# Changes to a minibinder against a Shapirobacteria nucleotidyl transferase domain protein

The target is a polymerase nucleotidyl transferase domain-containing protein from Candidatus Shapirobacteria.

Target sequence: MSPNNYYQTLRRFADEIGKHGISIQAMYFFGSRAKGDEKQSSDMDVCVVSPDFSGDRVEDLKQLYKLAGHISLFIEPHSFLPEEFDDKYNFLAQEIKRTGIKII

Starting minibinder: NEEELFELAERVVRQEGLPFSDEEKEQILEIVLSVMEDNGDDIDESIIEFLFKNVARSMSTANIAYRLQRRARRAAQ

All structures and changes in binding described here were predicted by computation, and none was measured.

## Step 1: Ile31→Tyr, Phe50→Leu, Gln69→Asn, Ala76→Lys

These four changes made the binder far inferior by the score to the starting design, which remained the template. No reliable bound structure emerged. In the template, the binder's Ile31 nestled against target Val58, Leu61, Lys62 and Tyr65. A bulky tyrosine may not have fitted there, though any of the changes could share the blame.

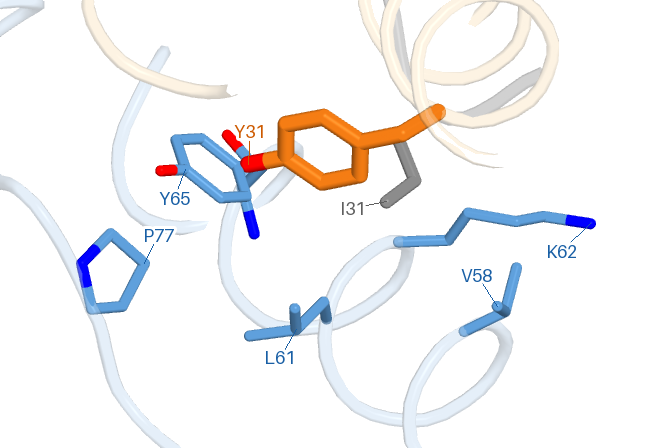
Ile31→Tyr overlaid on the earlier pose near target Val58, Leu61, Lys62 and Tyr65, with the old side chain gray, the new one orange and target residues blue. Throughout, dashed lines are the polar contacts of just the one model drawn; a bond that most other predictions lack is treated as absent in the text.

## Step 2: Glu30→Tyr, Val35→Leu, Asn39→Tyr, Val55→Ala

By the score, this variant was greatly inferior, and its placement on the target was uncertain. The binder's Val35 and Val55 had both rested on target Tyr65, so enlarging one and shrinking the other may have spoiled the fit around that ring. Tyrosine at 30 also could not keep the salt bridge to target Lys62.

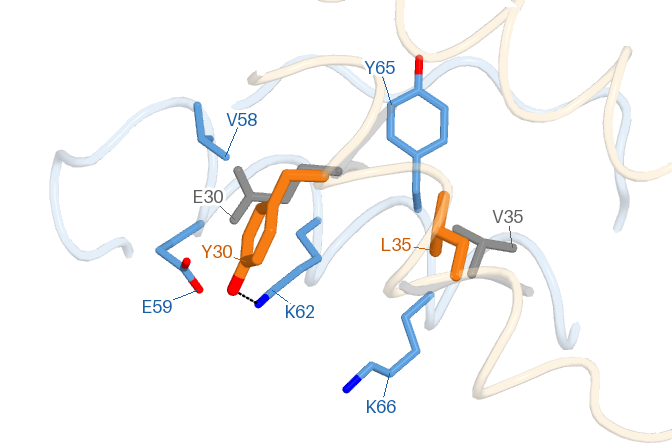
Glu30→Tyr and Val35→Leu beside target Glu59, Lys62, Tyr65 and Lys66.

## Step 3: Ser34→Thr, Asn39→Gln, Arg57→His, Gln69→Tyr

The result was far inferior by the score, with no dependable binding mode. The binder's Arg57 had formed a salt bridge with target Asp43, which a shorter, mostly neutral histidine would struggle to replace. Its Gln69 had hydrogen-bonded to target Asp87 beside Tyr89 and Asn90, a spot that a large ring may have crowded.

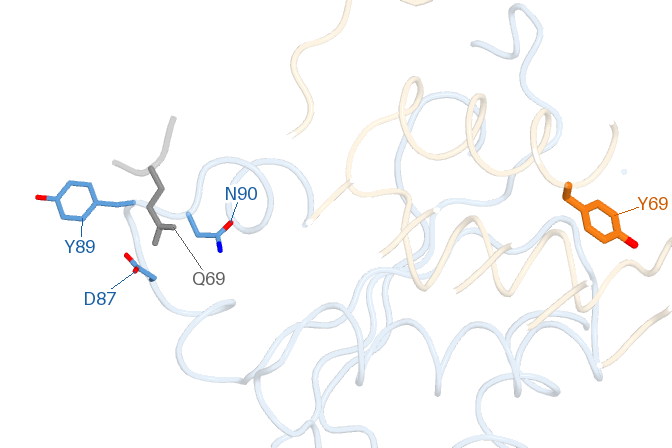
Gln69→Tyr overlaid on the earlier pose near target Asp87, Tyr89 and Asn90.

## Step 4: Ala65→Asn

This single change proved superior by the score and became the template. In the binder's third helix, alanine had simply leaned on target Leu92. Asparagine kept that contact and added hydrogen bonds to target Asn90 and the Leu92 backbone. Loops often expose polar groups that a small amide can satisfy, and these bonds apparently outweighed the loss of the one between binder Gln69 and target Asp87.

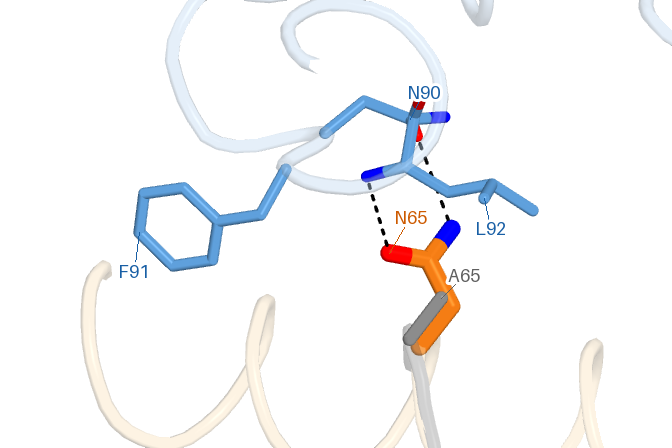
Ala65→Asn beside target Asn90, Phe91 and Leu92.

## Step 5: Ile31→Val, Leu68→Glu, Arg73→Leu, Ala76→Arg

The score rated this set much inferior to the new template. The binder's Val31, one carbon shorter than isoleucine, no longer reached target Leu61. Glu68 put a charge against the nonpolar ring of target Phe91, and Leu73 gave up the salt bridge to target Asp87. Poorer hydrophobic packing is a plausible cause, although the effects could not be separated.

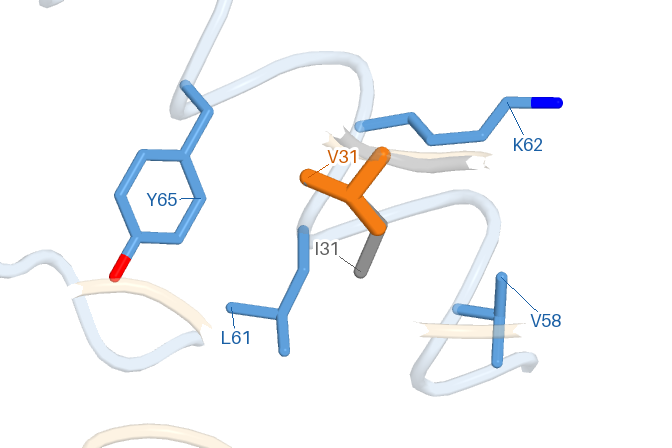
Ile31→Val among target Val58, Leu61, Lys62 and Tyr65.

## Step 6: Phe50→Glu, Ser58→Asn, Ala62→Gly

Together, these changes were superior by the score, and all three entered the template. The binder's Asn58 retained serine's hydrogen bonds to target Glu76 and the Pro77 backbone while adding bonds to target Tyr65 and His78. Meanwhile, Glu50 lost phenylalanine's contacts with target Leu73 and Phe74, and Gly62 only grazed target Arg57. The richer network at 58 is the likeliest source of the gain, but it was not tested alone.

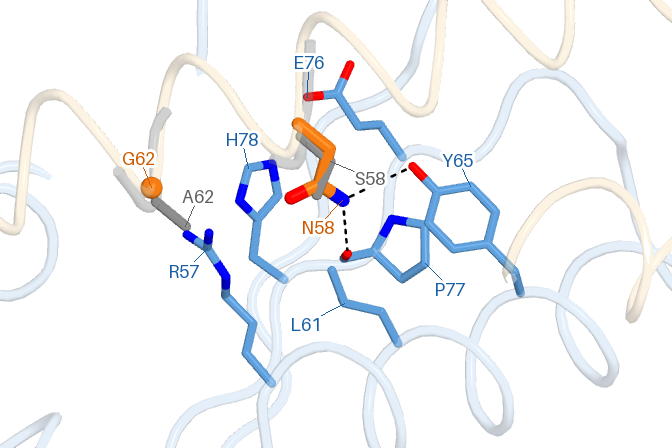
Ser58→Asn and Ala62→Gly near target Arg57, Tyr65, Glu76, Pro77 and His78.

## Step 7: Gln69→Thr

Threonine was on a par with the template by the score and was not kept. It preserved the contact with target Asn90, touched Tyr89 and hydrogen-bonded to the Phe91 backbone. However, binder Thr61 lost target Leu92 and binder Ala72 lost target Phe91, so gains and losses may have cancelled.

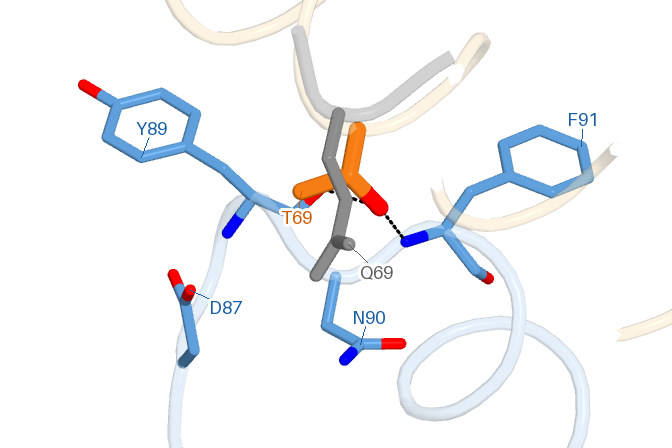
Gln69→Thr beside target Asp87, Tyr89, Asn90 and Phe91.

## Step 8: Asn58→Tyr

This change alone left the design far inferior by the score, and the complex could not be modelled with confidence. The binder's asparagine had bonded to target Tyr65, Glu76, Pro77 and His78. Tyrosine probably was too large for this closely surrounded site and could not reproduce the amide's bonding geometry.

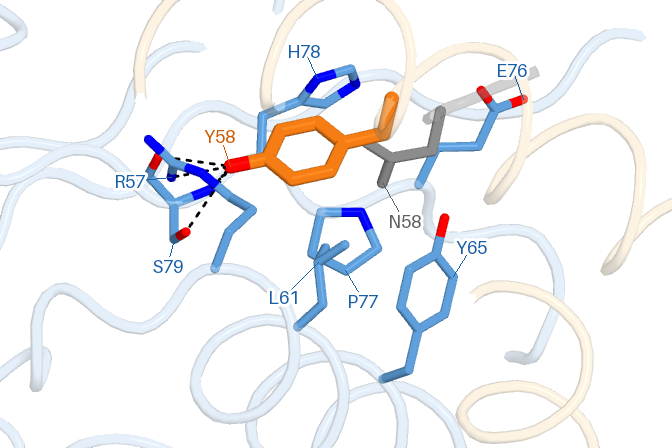
Asn58→Tyr among target Leu61, Tyr65, Glu76, Pro77 and His78.

## Step 9: Ala9→Leu, Ile47→Glu, Met59→Phe, Arg73→Gln

The four changes yielded a design superior by the score, which took over as the template. The binder's Phe59 settled against target Arg57 and Leu61, which methionine had only brushed, and Glu47 made fuller contact with target Leu73. Leu9, in the first helix, stayed out of the interface.

Binder Gln73 still touched target Tyr89 but lost the salt bridge to Asp87, while binder Gln69 regained its hydrogen bond to that aspartate. The salt bridge was thus dispensable here. Added packing may explain the gain, though no change was isolated.

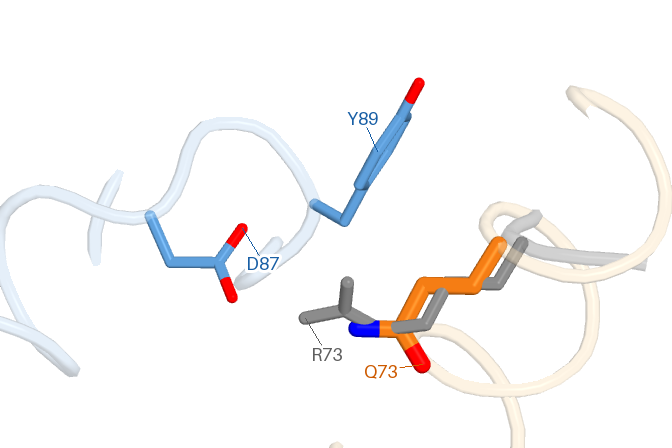
Arg73→Gln beside target Asp87 and Tyr89.

## Step 10: Glu30→Ile, Asn54→Trp, Phe59→Gln

This combination was inferior by the score, by a wide margin, and gave no trustworthy pose. The binder's Asn54 had hydrogen-bonded to target Asp43 and Tyr65 and to the backbone of Leu73 and Ile75. Tryptophan could hardly fit that space or serve all those partners. Glutamine at 59 also removed the ring that had lain on target Leu61.

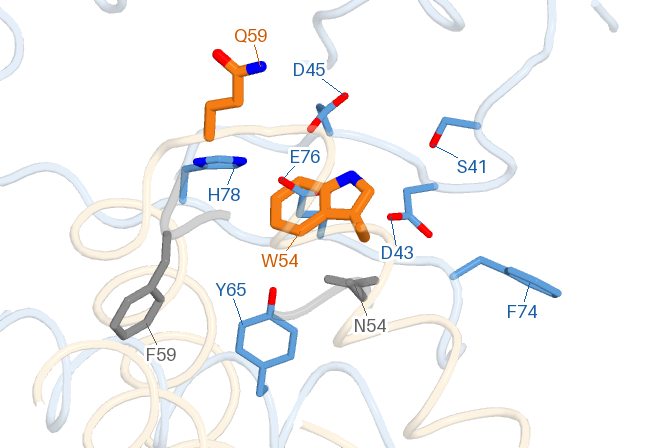
Asn54→Trp and Phe59→Gln overlaid on the earlier pose, with target Asp43, Tyr65, Phe74 and Glu76.

## Step 11: Glu47→Met

The score was essentially unchanged, so the template kept glutamate. Both side chains lay against target Leu73. Since a charged residue and a nonpolar one fared alike, this position seems undemanding about chemistry.

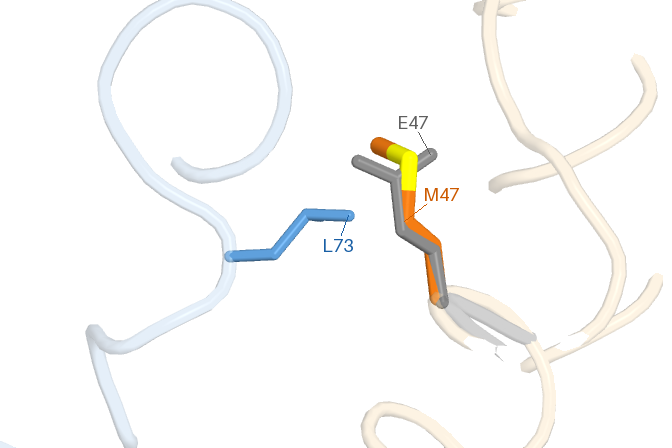
Glu47→Met beside target Leu73.

## Step 12: Val35→Glu, Asn58→Thr, Gln69→Thr, Ala72→Ile

By the score, the variant was inferior and was set aside. The binder's Thr58 still bonded to target Tyr65 but lost the bonds to Glu76, Pro77 and His78. Glu35 traded packing on target Tyr65 and Lys66 for a hydrogen bond to the Lys66 backbone, while Ile72 kept alanine's partners. Gln69→Thr had been neutral on an earlier template, so suspicion falls mainly on 58 and 35.

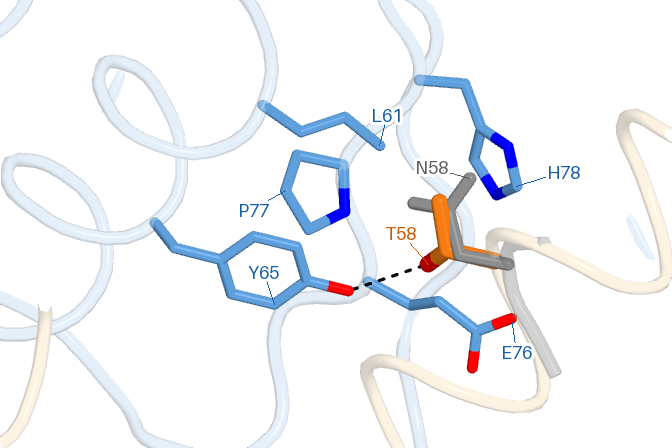
Asn58→Thr among target Tyr65, Glu76, Pro77 and His78.

## Step 13: Glu30→Ser

Serine came out about level by the score and was not adopted. In the binder's second helix, Glu30 had paired with target Lys62 but also sat near the negatively charged target Glu59. Serine removed both the attraction and the repulsion, which may have roughly offset each other.

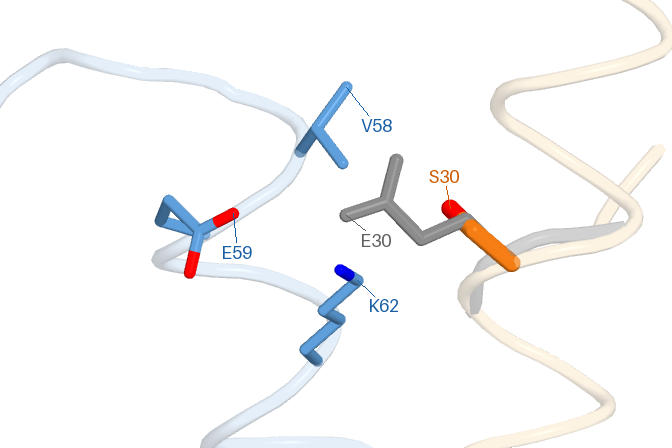
Glu30→Ser near target Val58, Glu59 and Lys62.

## Step 14: Ile31→Val, Val55→Ile, Asn58→His

These changes were far inferior by the score, leaving the binder's position unresolved. All three original residues had contacted target Tyr65. Trimming position 31, enlarging 55 and replacing the amide at 58 with a ring may have disturbed the fit from several sides at once.

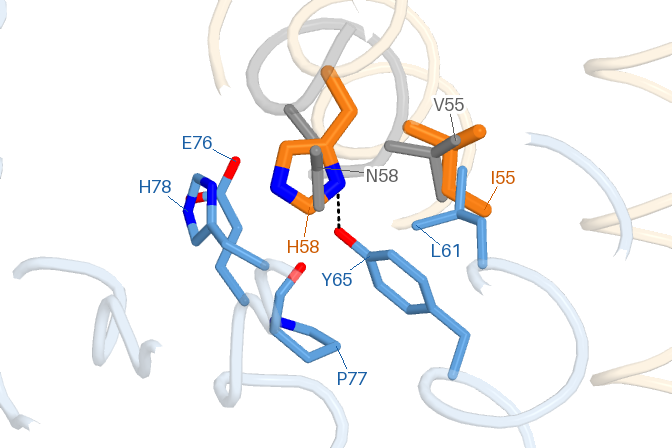
Asn58→His and Val55→Ile near target Leu61, Tyr65, Glu76 and His78.

## Step 15: Asn39→Gly

Glycine was comparable by the score, and the template stood. The binder's Asn39 had rested on target Gly69, whereas glycine made no lasting contact. That small patch evidently added little to predicted binding.

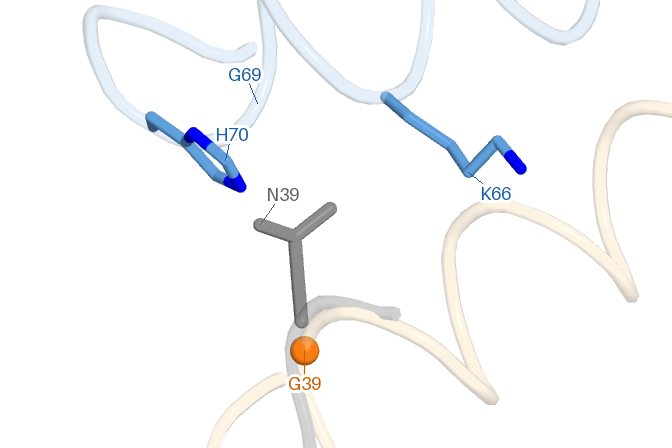
Asn39→Gly near target Lys66, Gly69 and His70.

## Step 16: Asn39→Asp, Asn58→His, Gln73→Met

The score placed this design as greatly inferior. The binder's His58 kept the bonds to target Glu76 and Pro77 but lost those to Tyr65 and His78. Nearby, binder Asn54 lost its bond to target Asp43, Phe59 left target Leu61, and Asn63 lost its bond to target Arg57. Position 39 had tolerated losing its contact and Met73 still touched target Tyr89, so histidine is the likeliest cause.

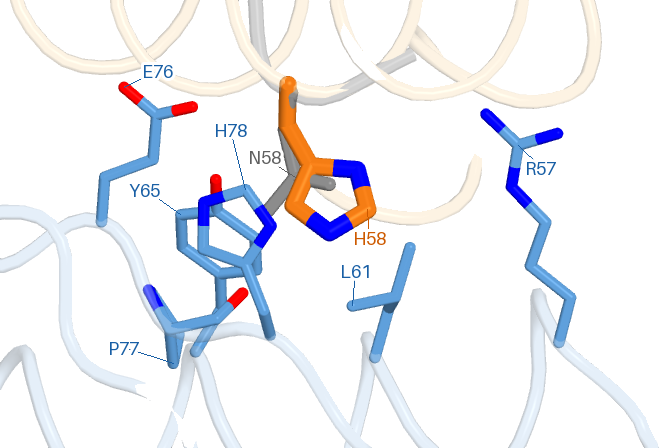
Asn58→His among target Leu61, Tyr65, Glu76, Pro77 and His78.

## Step 17: Leu51→Phe, Arg57→His, Asn63→Asp, Gln73→Tyr

This set turned out much inferior by the score. The binder's His57 exchanged the salt bridge with target Asp43 for a hydrogen bond to target Glu76. Phe51 stayed on target Tyr65, but Tyr73 scarcely reached target Tyr89, and binder Asn65 lost its bonds to target Asn90 and the Phe91 backbone. New contacts, including a salt bridge from binder Asp63 to target Arg57, apparently did not compensate.

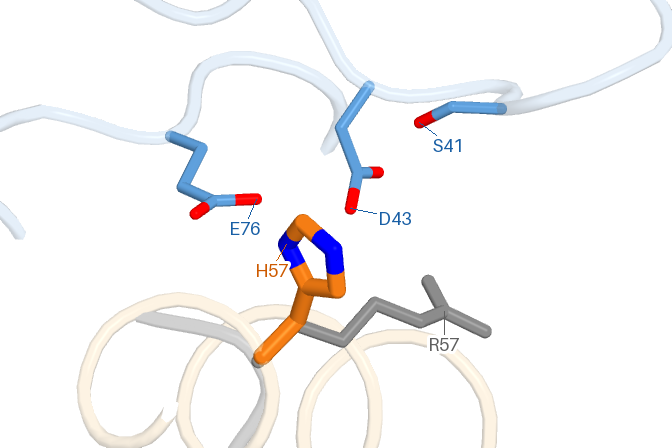
Arg57→His near target Ser41, Asp43 and Glu76.

## Step 18: Ala72→Leu

Leucine was roughly equivalent by the score and was not retained. Alanine had touched target Tyr89 and Phe91, while leucine touched only Tyr89. The extra bulk seems to have been accommodated without finding more useful surface.

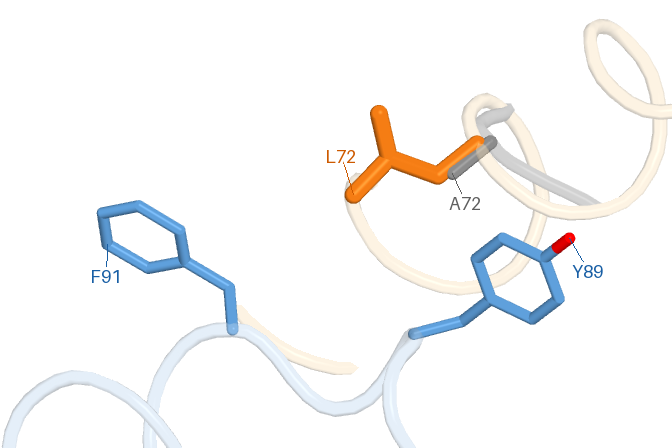
Ala72→Leu beside target Tyr89 and Phe91.

## The resulting design

The template from step 9 was the best design, far superior to the start by the score and with a confidently predicted interface. It carried Ala9→Leu, Ile47→Glu, Phe50→Glu, Ser58→Asn, Met59→Phe, Ala62→Gly, Ala65→Asn and Arg73→Gln.

Final sequence: NEEELFELLERVVRQEGLPFSDEEKEQILEIVLSVMEDNGDDIDESEIEELFKNVARNFSTGNINYRLQRRAQRAAQ

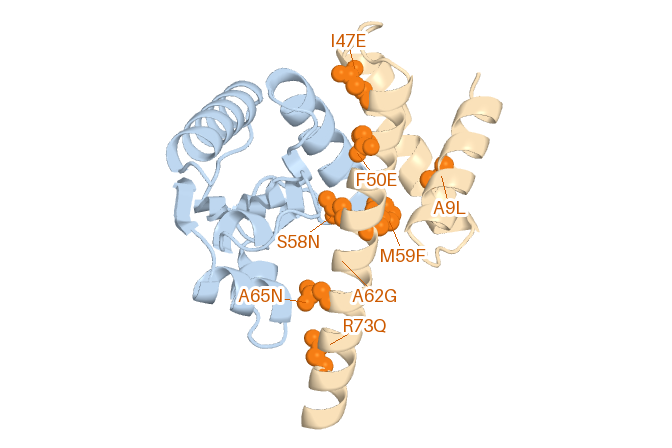
The final complex, with the target pale blue, the binder pale orange and side chains differing from the start as orange spheres.

## What this target wants from a binder

The predictions favored compact amides facing the target's polar groups and exposed backbone. Binder Asn54 and Asn58 formed a network around target Tyr65 and the strand from Ile75 to His78. Binder Asn65, the only change shown to help on its own, engaged the loop from target Asn90 to Leu92.

The favored designs also had close nonpolar packing: binder Ile31, Val35, Leu51 and Val55 around target Tyr65, Phe59 on target Leu61, and Leu68 on target Phe91. They kept binder Arg57 paired with target Asp43. The evidence for these residues came from grouped changes, so their individual importance is less certain.

Binder positions 30, 39, 47, 69 and 72 each accepted a substitution with little predicted effect. The predictions argued most clearly against a bulky ring at 58. More tentatively, they disfavored tryptophan at 54, histidine at 57, resizing Ile31, and placing a charge on the nonpolar contacts at 35 or 68.